# Design review of a minibinder against phosphoglycolate phosphatase

The site on this phosphoglycolate phosphatase, from the Cyanobacteriota/Melainabacteria group, posed a problem of mixed chemistry. Its helices and loops set hydrophobic side chains among charged groups and exposed backbone, so a binder had to cover nonpolar surface while compensating any polar group it shielded from water.

Target sequence: MQKKPIDLIIFDFDGTLTNSIPPAIDAIQSMIKELGYPYKTKEEINSYVGYGEIYLVENSIDKKDMKTIQQAMDVYFGYYKKDGIKNVTFYPNVINTLQFLKEKKKAIISNKRYELMKIILKDHGIEDLFIEVFGGDNAPCLKPDPCAIIKITNENKIPKERTLFVGDMTIDVETGKNAGVATCAVTYGFDPIEKLKRSNPDYLIDDFSQLIEILS

Starting binder, 63 residues: SMTVTEFLRKYGAKMSEFQKQLLRELYERYPDDDDDDDIDQFILEYFAERLGYDSIDDFVDSL

Every structure here, and every gain, loss or tie, was estimated by computation rather than measured. Each mutant was made from the running best, and residues belong to the binder unless marked as the target's.

1. What R24Q produced in the prediction was essentially unaltered binding. The arginine, on helix 2, had lain against target G136 and L142 and hydrogen-bonded to the glycine's backbone. Glutamine bonded to the backbone of target K143 instead, plausibly an even trade. The starting design remained the running best.

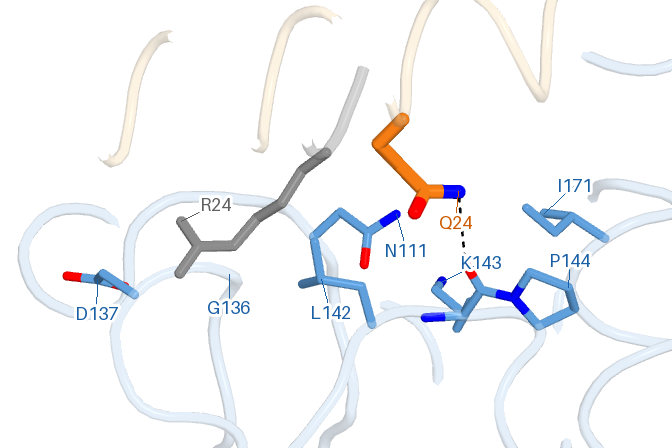
R24Q, with the old side chain in gray, the new one in orange and target residues, including G136, L142 and K143, in blue. In every panel, a dashed line is a polar contact in that particular model; the discussion ignores those that don't recur across predictions.

2. The outcome of E17F was a large gain in predicted binding. The helix 2 glutamate had sat close to another negative charge, target D137, whereas phenylalanine rested against target R113, G136 and D137. The replacement probably both relieved repulsion and laid a broad, flat surface over these loops. This mutant became the running best.

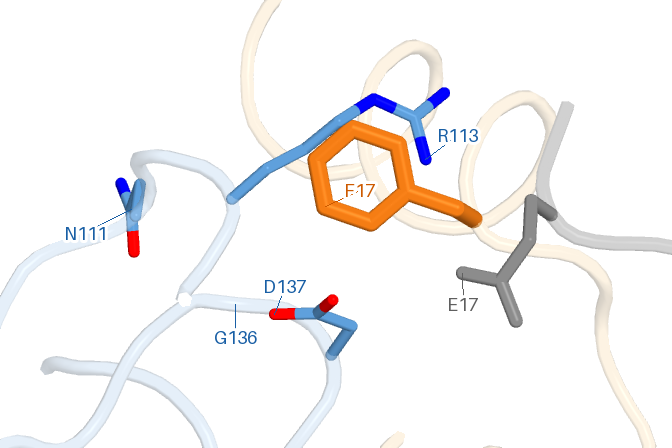
E17F beside target N111, R113, G136 and D137.

3. According to the prediction, E28I made the binder no better or worse at holding the target. Both side chains, on helix 2, leaned on target I171, so the more hydrophobic one found no new partner. D32 also ceased to sit near the like charge of target E174, without evident benefit. The replacement was not kept.

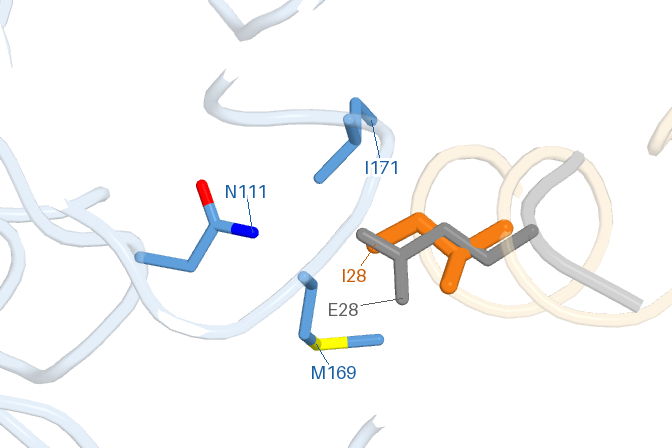
E28I with target N111, M169 and I171.

4. Once E25T was made, the binder was expected to grip the target far more loosely than the running best did. From helix 2, the glutamate had fitted against target G52, E53 and I54 and hydrogen-bonded to the backbone of target E53, I54 and Y55. A carboxylate suits the free backbone NH groups at the start of a helix, and threonine probably lacked the reach and charge to substitute. The mutant could not be placed reliably on the target and was dropped.

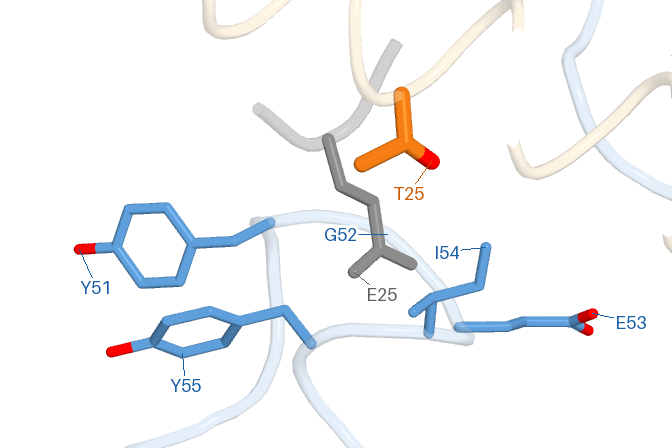
E25T at the target segment from Y51 to Y55.

5. T5H/F18N/E28V/R50T appeared in the calculation to impair binding severely. Beforehand, T5 on helix 1 had touched target D145, F18 on helix 2 had nestled among target I54, M66 and Q70, E28 had met target I171, and R50 on helix 3 had paired with target E58. No dependable bound arrangement emerged afterwards. Loss of the aromatic packing or the salt bridge could have been responsible, but the effects were not separable, and none of the replacements was kept.

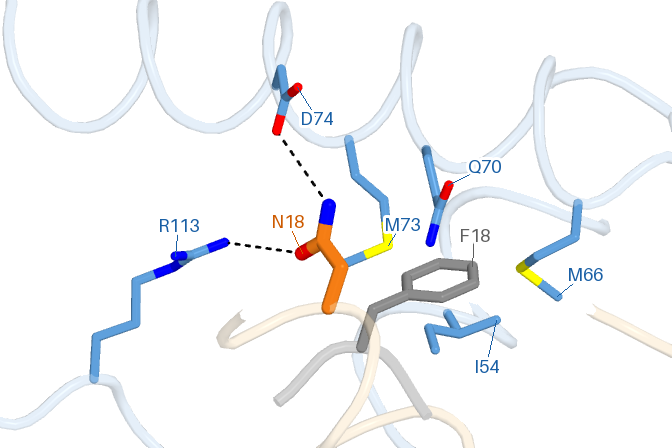
F18N among target residues including I54, M66, Q70 and M73.

6. The R50P mutant was predicted to associate with the target less readily than the running best. Arginine had supplied a salt bridge to target E58, a hydrogen bond to the backbone of target K64 and packing against target M66. Proline only grazed that methionine and may also have strained helix 3. A new hydrogen bond from K20 to the backbone of target G136 apparently fell short of compensating, and R50 stayed.

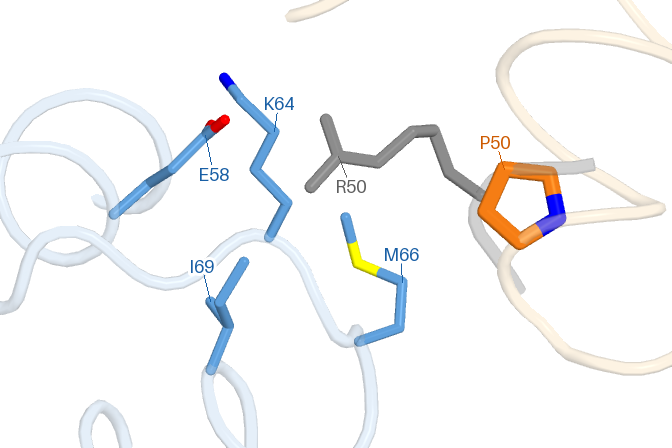
R50P near target E58, K64, M66 and I69.

7. What P31K produced was tighter predicted binding. The proline, on helix 2, had made no lasting contact, while lysine hydrogen-bonded to target T170 and formed a salt bridge with target E174. Y27 also gained contact with target I171, and D32 no longer lay near target E174. That repulsion had also vanished in mutant 3 without benefit, so the new contacts were the likelier explanation. P31K joined E17F in the running best.

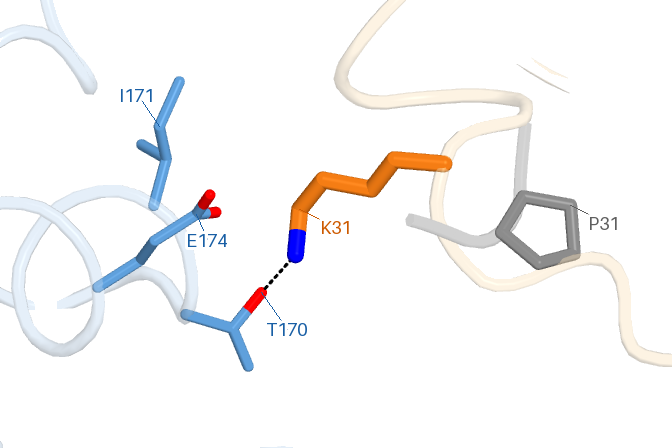
P31K facing target T170, I171 and E174.

8. The computed outcome of F17I/E25V/Y27S/R50Y was a large loss of binding. The mutant gave up the ring lying on target R113, the carboxylate holding the target backbone, the helix 2 tyrosine bonded to target E174 and the arginine paired with target E58. Its position on the target was too uncertain to reveal new contacts. Given mutant 4, losing E25 might have been enough, though the others may have contributed. The set was discarded.

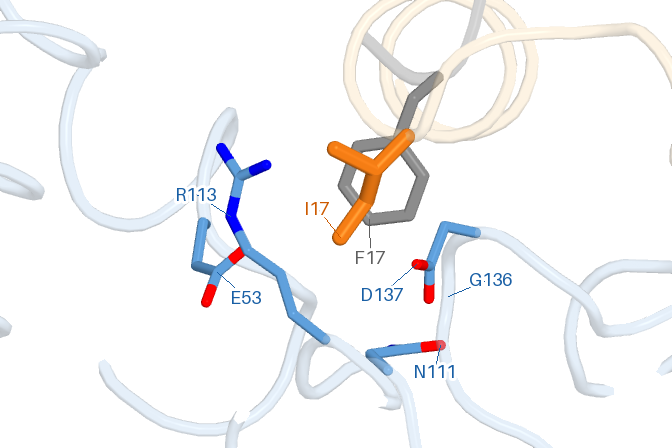
F17I with target residues including R113, G136 and D137.

9. According to the prediction, E28I, now made alongside K31, left the binder about as good at holding the target as before. Isoleucine again simply took over the contact with target I171, suggesting that the glutamate's charge mattered little here. The running best was unchanged.

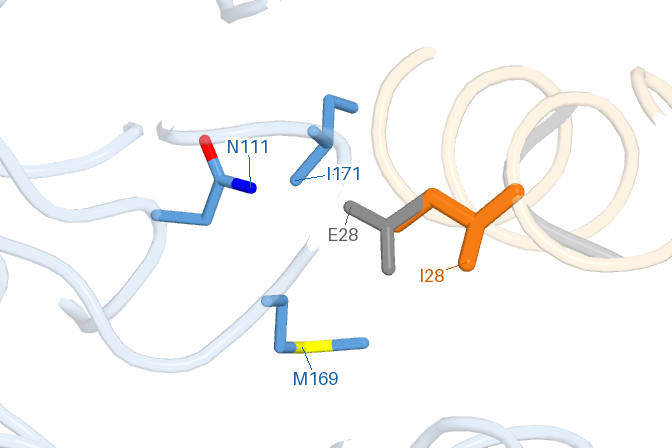
E28I next to target N111, M169 and I171.

10. With G12E/R24Q/E28I/R29Q in place, the binder was expected to grip about as tightly as the running best. E12 gave helix 1 a contact with target C141 but brought a negative charge near target D145. Where R24 had by now only rested on target N111, Q24 hydrogen-bonded to it and to the backbone of target K143. Q29, on helix 2, lost the arginine's bond to the backbone of target Y51, although Q29, I28 and E25 all packed against that tyrosine. K31 lost its bonds to target T170 and E174. Gains and losses may have cancelled, and the mutant was not adopted.

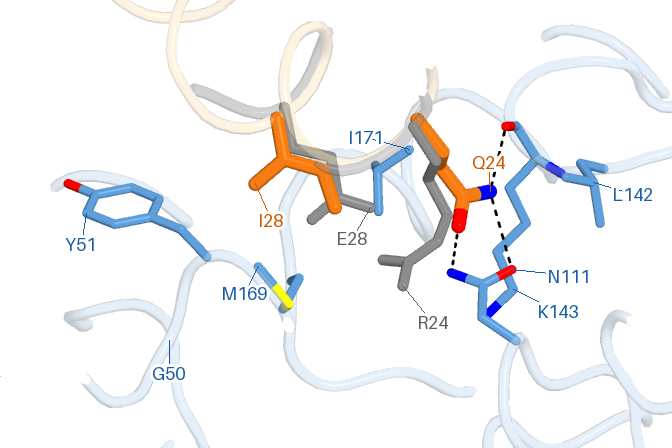
E28I and R24Q amid target residues including Y51, N111, K143 and I171.

11. E25I appeared to impair modelled binding greatly. Isoleucine's side chain could accept none of the hydrogen bonds that glutamate had taken from the backbone of target E53, I54 and Y55, and no trustworthy complex was obtained. Together with E25T, this suggested that neither hydrophobic bulk nor a short hydroxyl could stand in for the carboxylate. E25 was retained.

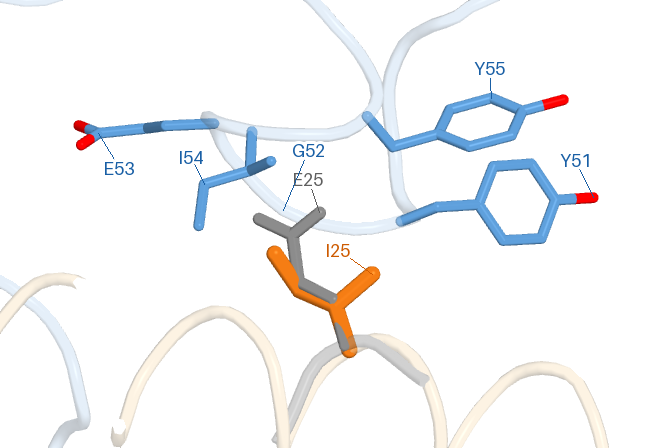
E25I against target Y51, G52, E53, I54 and Y55.

12. The G12L/L22F/R24Q/E28I mutant was predicted to associate more readily than the running best. L12 reached target L142, where glycine had made no stable contact, and F22 on helix 2 put a larger side chain on the leucine's former partners, target I54 and M66. Q24 bonded to target N111 and the target K143 backbone and touched target L142, while I28 kept the contact with target I171. Since R24Q and E28I had each been neutral earlier, added hydrophobic burial at positions 12 and 22 was a reasonable explanation, although neither replacement was tested alone. All four were carried forward.

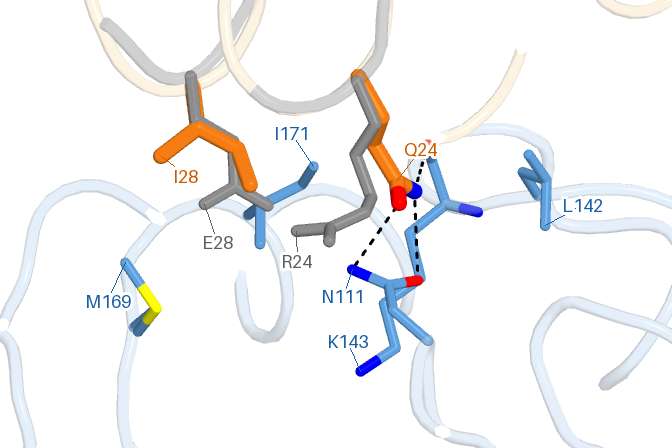
R24Q and E28I with target N111, L142, K143, M169 and I171.

13. What F17K/F18D/E25K/K31H produced was far weaker predicted binding. The mutant had no reliable placement, so only the old contacts offered clues. K17 would have faced the like charge of target R113, and D18 the largely hydrophobic patch around target I54, M66 and I69. K25 could not accept hydrogen bonds from the target backbone, and H31 was probably a poorer partner for target E174. Any of these could have contributed, and none was kept.

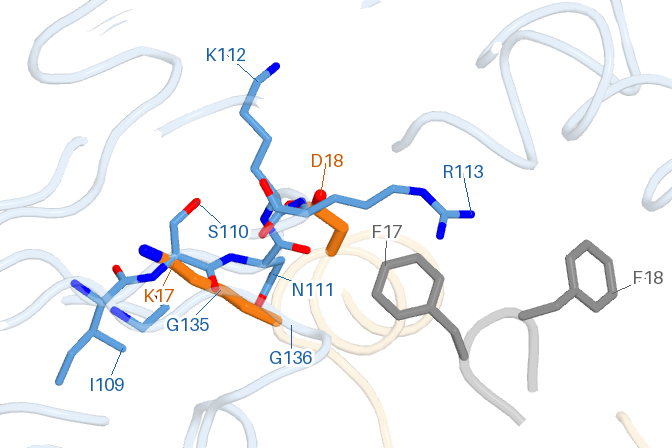
F18D and F17K, laid onto the earlier design's pose, near target residues including N111, R113 and G136.

14. The outcome of R9N/F17Y/R29P/K31N was a large predicted loss of binding. The salt bridges from R9 on helix 1 to target D145, and from K31 to target E174, both gave way to hydrogen bonds. P29 lost the arginine's contact with target Y55 and may have distorted helix 2. Y17 preserved the ring's packing and added a bond to the backbone of target N111. The weaker charge pairing and the proline seemed the likelier causes, though neither was isolated. The running best stood.

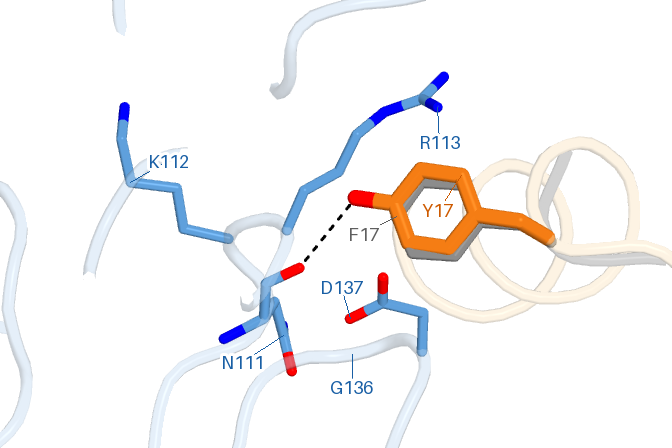
F17Y beside target N111, K112, R113, G136 and D137.

15. According to the prediction, K20R made no real difference to the binder's hold. The helix 2 lysine had rested on target L142, whereas arginine only brushed target G136, D137 and L142. R29 gained a hydrogen bond to the backbone of target Y51, perhaps offsetting the looser packing. K20 was kept.

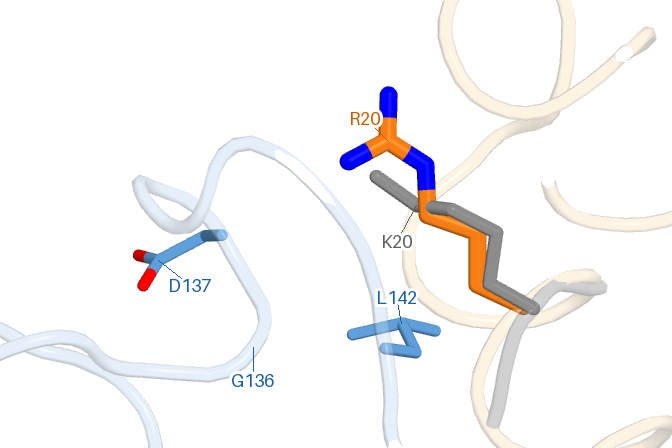
K20R near target G136, D137 and L142.

The best design overall was mutant 12, which carried G12L/E17F/L22F/R24Q/E28I/P31K and was predicted to bind far better than the starting design, in a confidently modelled complex.

Final sequence: SMTVTEFLRKYLAKMSFFQKQFLQELYIRYKDDDDDDDIDQFILEYFAERLGYDSIDDFVDSL

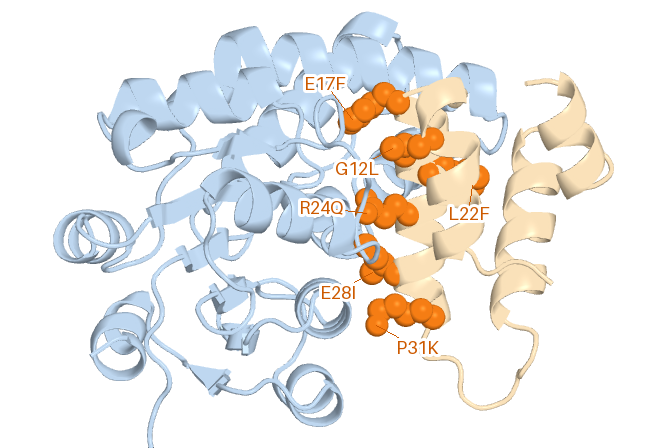
The whole final complex, with the target in pale blue, the binder in pale orange and the side chains that differ from the start as orange spheres.

The predictions favored an interface carried by helix 2, with support from helices 1 and 3. Single replacements gave the clearest preferences: glutamate at 25 for the backbone of target E53 to Y55, phenylalanine at 17 over target R113, G136 and D137, lysine at 31 for target T170 and E174, and arginine over proline at 50, opposite target E58. With less certainty, the combined mutants supported large hydrophobic side chains at 18 and 22 against target I54 and M66, leucine at 12 against target L142, and a positive charge at 9 for target D145. Positions 20, 24 and 28 tolerated the single replacements tried. The predictions argued against an acid at 17, against giving up the carboxylate at 25 and, more tentatively, against polar residues at 18 or proline at 29.